# Editing a minibinder against tail completion protein gp17

The starting design is a 90-residue minibinder that sets two helices and their connecting loop against a mostly helical patch of tail completion protein gp17 from *Pigmentiphaga litoralis*.

Target sequence (possibly one domain of the protein): MTIEKDILTTLTAGLGAFVGDRVFVDGAPAGTQTPYVVFTQVGGATFGFLESKAPDKKNGRFQVNAWADTRLAVAPIGRLIEDVLVESPALRATVLTGVSSANNDGVDLHGTQQDFSIWFAS

Starting binder: SPPLPTPDELVNQLYAAYESSQQNGIRISEKRLPEVLSEMMYEWLKELRKENGLPPDEPTEEELRALRKLDEEHFKKLMKKVREYQRRQQ

Binder helix 1 runs past target L72, F18, G14 and A13, and the loop reaches target L80 and V84. Helix 2 follows the target from D83 to T70, forming salt bridges with R79, E82 and D83.

All structures and outcomes here are computed predictions, with nothing measured in a lab. A script picks the edits and applies them to the template, the best design so far. Residues belong to the binder unless marked as the target's.

## 1. S20D+I26L

S20 in helix 1 grazes target A13, while loop residue I26 packs against target A13, G14 and V84. The variant is predicted to reduce binding sharply, and it has no reliable pose. The added charge or the altered branching may disturb this close fit. The starting design remains the template.

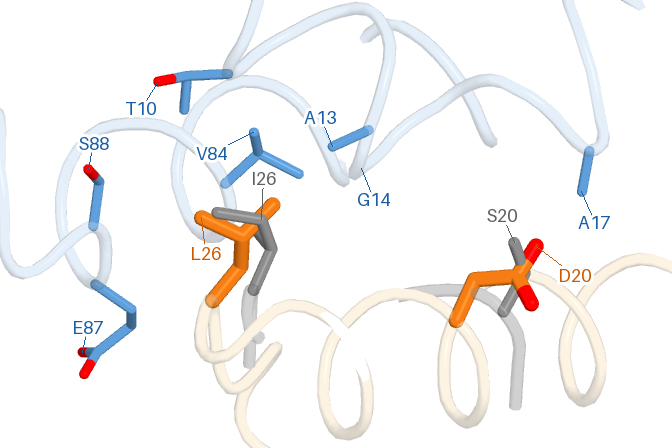
S20D and I26L near target A13, G14 and V84, with old side chains gray, new ones orange and target residues blue. Throughout, dashed lines are the polar contacts of just the one model drawn; only those that persist from model to model count as bonds in the text.

## 2. S21V+R32K

S21 in helix 1 rests on target G14, and R32 in helix 2 forms salt bridges with target E82 and D83. With both edits, the design becomes a far weaker predicted binder, without a dependable placement. Valine may crowd the target backbone, or lysine may bridge the acids less well than arginine.

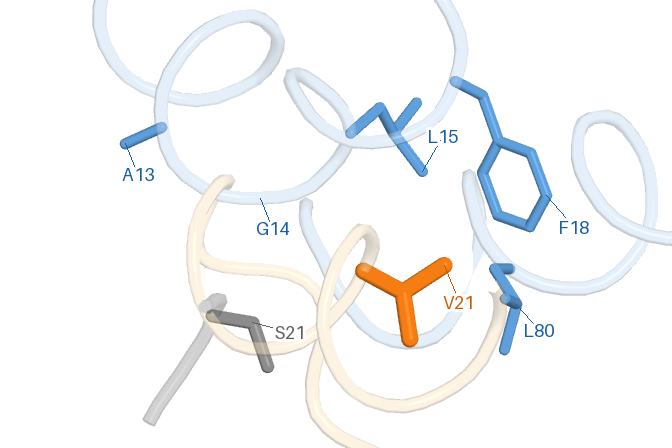
S21V, overlaid on the earlier pose, near target A13, G14 and L80.

## 3. E43G

E43 in helix 2 lies against target R71 and L72. The computed binding call is a large loss, with no trustworthy complex. This single edit suggests that the position needs a side chain, since glycine offers nothing to pack and also tends to loosen helices.

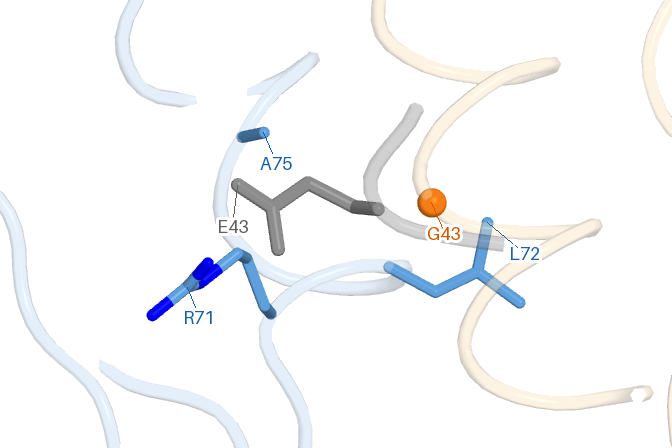
E43G beside target R71, L72 and A75.

## 4. V36M+M40F

In helix 2, V36 contacts target P76, R79 and L80, and M40 contacts target P76. The variant cuts predicted binding heavily, leaving its position uncertain. Both replacements are still hydrophobic, so the likelier problem is that one or both are too bulky for the space around the proline.

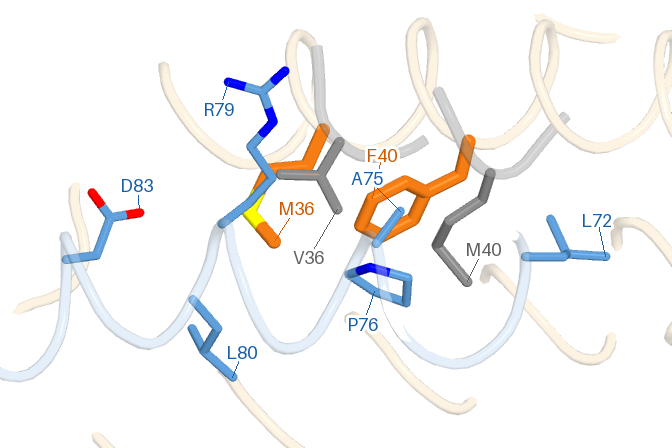
V36M and M40F around target P76, R79 and L80.

## 5. L10W+I28N

L10 in helix 1 meets target L72, and I28 in the loop meets target L80. Once these edits are introduced, the modelled binder is much weaker and cannot be placed reliably. Tryptophan may overfill one leucine contact, while polar asparagine is a poor partner for the other.

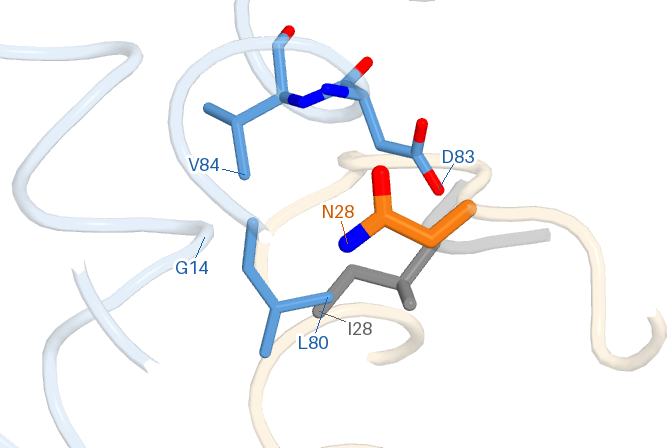
I28N, overlaid on the earlier pose, near target L80, D83 and V84.

## 6. L14Y+N24I

In helix 1, L14 just reaches target L80, while N24 packs on target A13 and hydrogen-bonds to its backbone. The predicted call is a severe loss, and no convincing pose emerges. Isoleucine cannot make that side-chain hydrogen bond, though the larger tyrosine could equally be responsible.

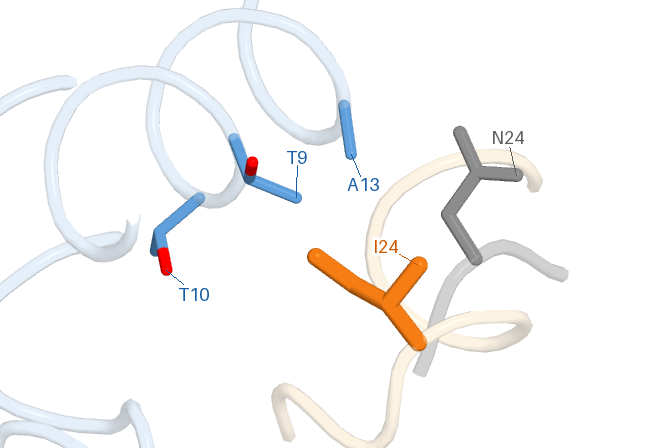
N24I near target T9, T10 and A13.

## 7. A17G+E43K

A17 in helix 1 sits against target F18, and E43 against target R71 and L72. The pair greatly reduces computed binding, with no settled pose. Glycine removes the methyl group facing the ring, and lysine brings positive charge toward an arginine. Either could be costly.

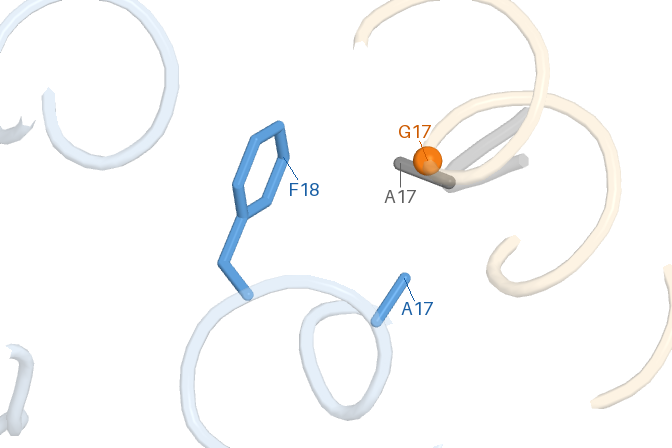
A17G, overlaid on the earlier pose, beside target A17 and F18.

## 8. L4F+E43R

L4, in the N-terminal loop, brushes target L72, which E43 contacts along with target R71. The edited design is expected to bind far more weakly, and its placement is unreliable. Repulsion from target R71 would fit both basic replacements at position 43, but neither is tested alone.

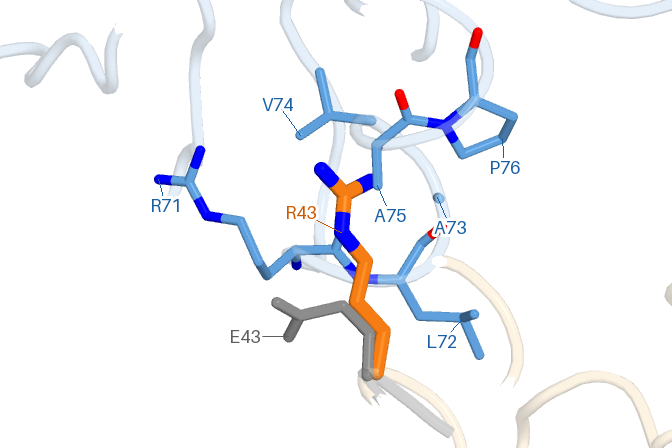
E43R, overlaid on the earlier pose, near target R71, L72 and A75.

## 9. L14F+E39A

L14 lightly contacts target L80. E39 in helix 2 lies on target A75 and R79 and forms a salt bridge with the latter. The modelled call is a large loss, without a credible complex. Alanine cannot keep the bridge, although an aromatic ring at position 14 is also a suspect, as in variant 6.

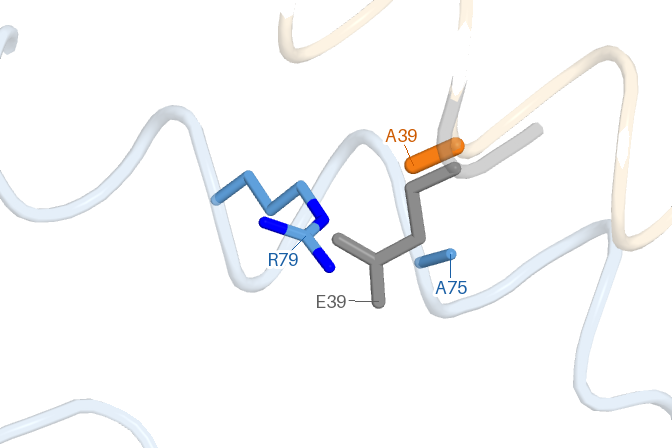
E39A beside target A75 and R79.

## 10. I28K+E43F

I28 covers target L80, and E43 adjoins target R71 and L72. The variant lowers predicted binding steeply and yields no dependable pose. Like variant 5, it puts a polar group where isoleucine meets leucine. That could account for the result, so little can be concluded about the phenylalanine.

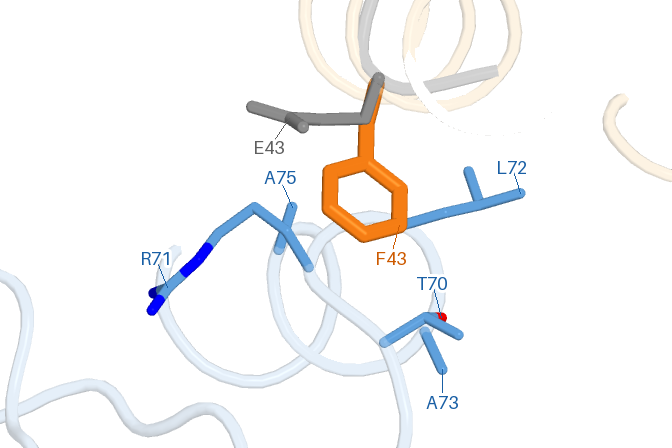
E43F, overlaid on the earlier pose, near target R71, L72 and A75.

## 11. A17N+M40F

A17 faces target F18, and M40 faces target P76. With these edits, the computed binder becomes much weaker, and its position is unresolved. Asparagine is larger and more polar than alanine, and phenylalanine is stiffer than methionine, so either may spoil a snug nonpolar contact.

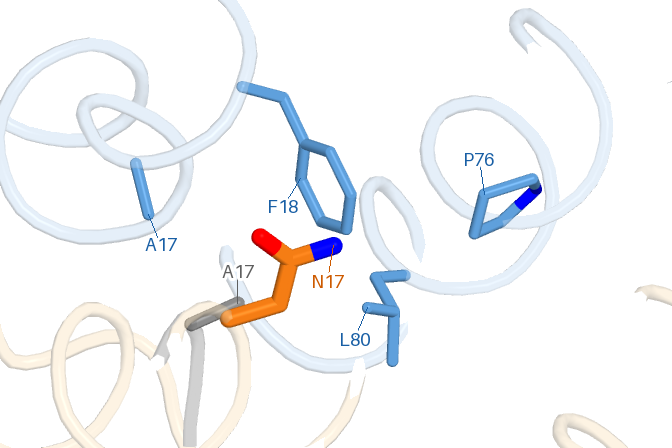
A17N, overlaid on the earlier pose, near target F18, P76 and L80.

## 12. R27K+T60S

Loop residue R27 skims target D83 and E87, while T60, in another loop, has no consistent target contact. The predicted binding call is a gain. K27 skims the same acids, S60 stays out of contact, and the salt bridge from E35 to target R79 disappears. The contacts do not explain the improvement. Both edits enter the template.

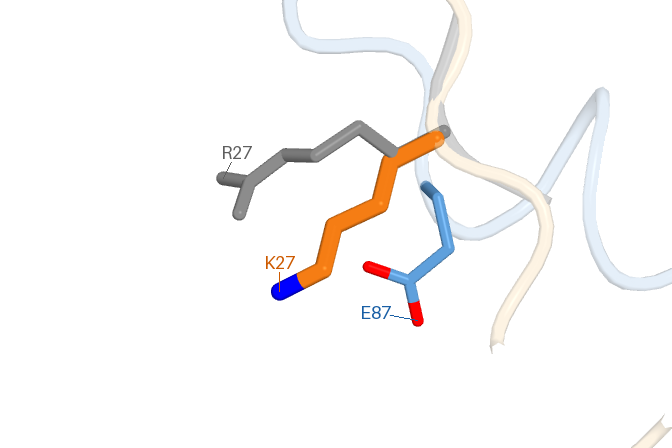
R27K near target E87.

## 13. R32H+E47I

In helix 2, R32 pairs with target E82 and D83, and E47 now only grazes target T70. The variant reduces modelled binding. H32 still packs on target D83 but makes neither salt bridge, while I47 picks up target L72 and I26 gains target T10. Losing the charge pairs to a shorter, mostly neutral histidine probably outweighs the added packing. The template is unchanged.

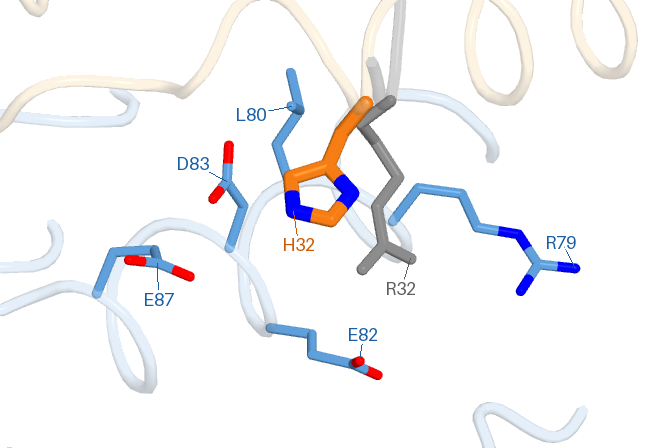
R32H near target R79, E82 and D83.

## 14. L10T

L10 packs against target L72. Once threonine is introduced, the design is a far weaker predicted binder, with no reliable pose. As the only edit, it points to a need for leucine's reach and hydrophobicity, although threonine's lower helix preference may contribute.

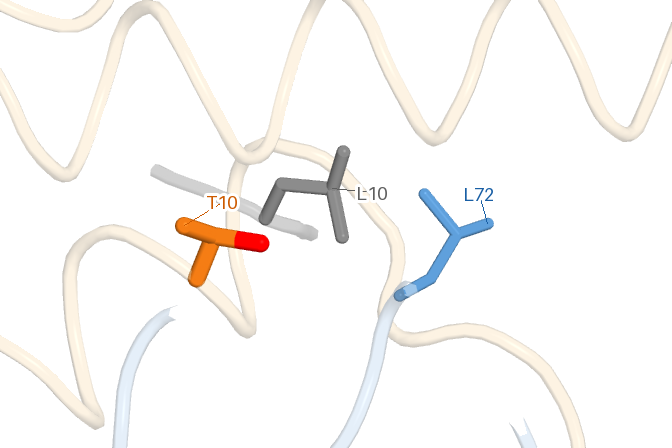
L10T beside target L72.

## 15. E43Y+E73K

E43 contacts target R71 and L72, while E73 in helix 3 has no lasting contact with the target. The computed call is a gain. Y43 keeps both neighbors and adds target A75, and K73 remains off the interface. The ring plausibly covers more of this patch, though an indirect effect of K73 is possible. Both edits are carried forward.

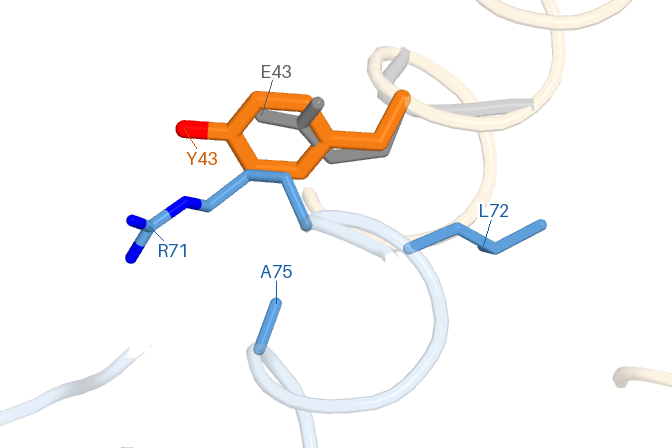
E43Y against target R71, L72 and A75.

## 16. E9A+Y43E

E9 in helix 1 makes no steady target contact, while Y43 spans target R71, L72 and A75. The variant lowers predicted binding. A9 is also out of contact, and the restored glutamate gives up target A75. This supports a role for tyrosine in the previous gain, although E9A keeps it from being a clean test. The template keeps E9 and Y43.

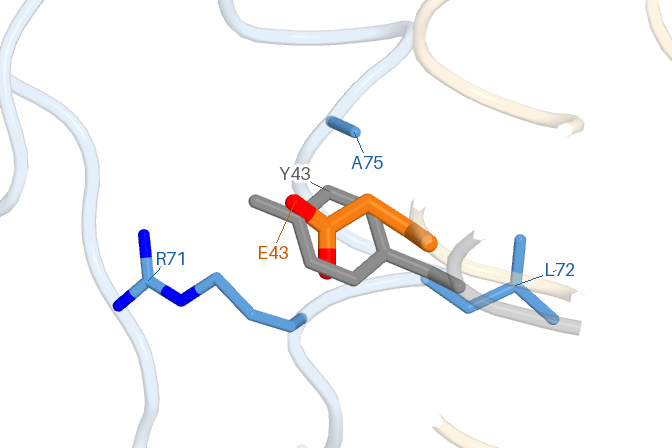
Y43E against target R71, L72 and A75.

## 17. P34R

P34, early in helix 2, does not consistently touch the target. With arginine there, the design becomes a tighter predicted binder. R34 makes no steady contact either, but S20 gains a hydrogen bond to the backbone of target A13, and R32 gains one to the backbone of target R79. N24 loses its hydrogen bond, I26 its packing on target A13, and S21 its packing on target G14. Replacing proline may let the helix and neighboring loop settle differently. P34R joins the template.

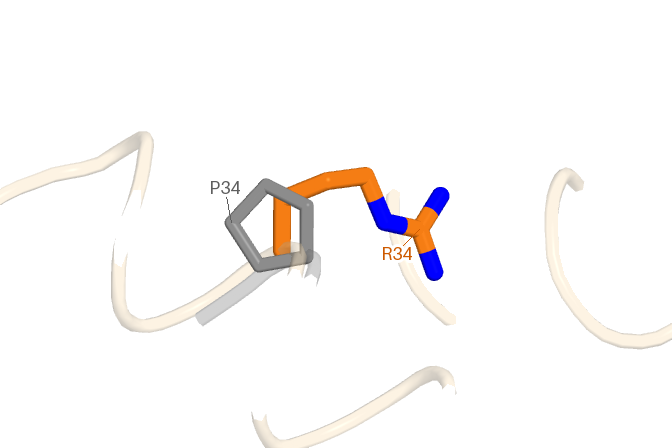
P34R, with no target residue close enough to be drawn.

## 18. P5E+M40R

P5, in the N-terminal loop, lies on target L72, and M40 lies on target P76. The modelled call is a heavy loss, with no trustworthy placement. Each edit puts a charge into a nonpolar contact, so either could be the cause. The template stands.

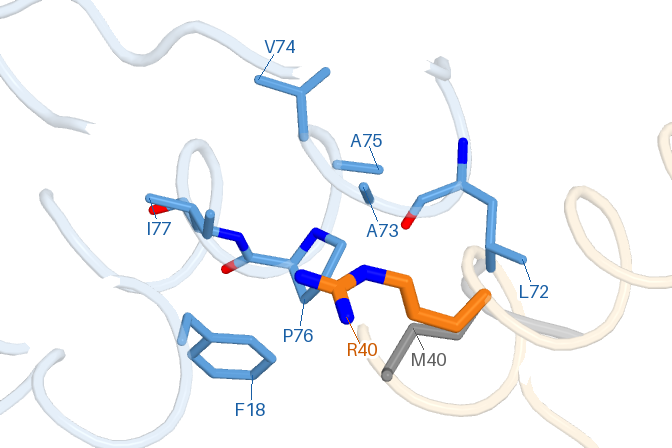
M40R, overlaid on the earlier pose, near target F18, L72 and P76.

## 19. S21K

S21 now sits lightly against target A13, G14 and V84. The edit sharply reduces predicted binding and leaves no convincing pose. Together with the valine in variant 2, it suggests there is little room for anything larger than serine, however light the existing contact. The edit is not kept.

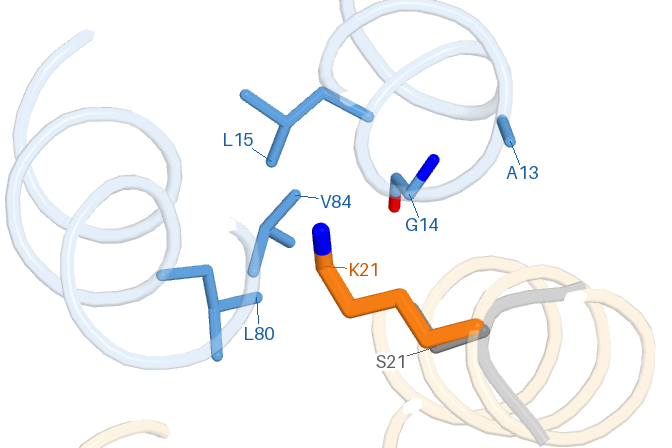
S21K, overlaid on the earlier pose, near target A13, G14 and V84.

## The final design

The best design is variant 17, which carries R27K+P34R+E43Y+T60S+E73K. Its predicted binding is far better than the starting design's, and its interface is modelled with confidence.

Final binder: SPPLPTPDELVNQLYAAYESSQQNGIKISEKRLREVLSEMMYYWLKELRKENGLPPDEPSEEELRALRKLDEKHFKKLMKKVREYQRRQQ

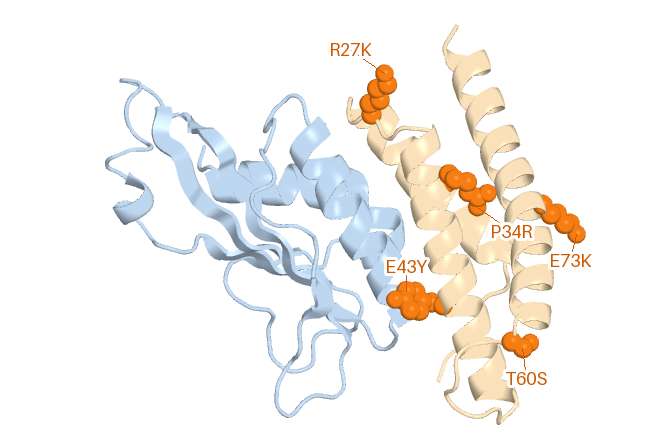
The final complex, with the target pale blue, the binder pale orange and side chains that differ from the start as orange spheres.

## What this target wants

The predictions favor nonpolar cover for target L72, supplied by P5, L10 and W44, with Y43 extending across target R71, L72 and A75. Leucine at position 10 and a substantial side chain at 43, most likely tyrosine, have the best support. V36, M40 and I28 continue the hydrophobic surface over target P76 and L80, and I26 covers target V84. Their sizes look worth keeping, though that evidence comes from paired edits.

Where helix 1 passes target G14 and F18, the models favor small residues, serine at 21 and alanine at 17, with S20 hydrogen-bonding to the backbone of target A13. They also favor complementary charges, R32 for target D83 and E39 for target R79. Away from direct contact, arginine does better than proline at 34.

The predictions argue against enlarging position 21, shortening 10 to threonine or stripping 43 to glycine. More tentatively, they disfavor positive charge beside target R71, aromatic bulk at 14 or 40, and polar or charged groups within the hydrophobic contacts.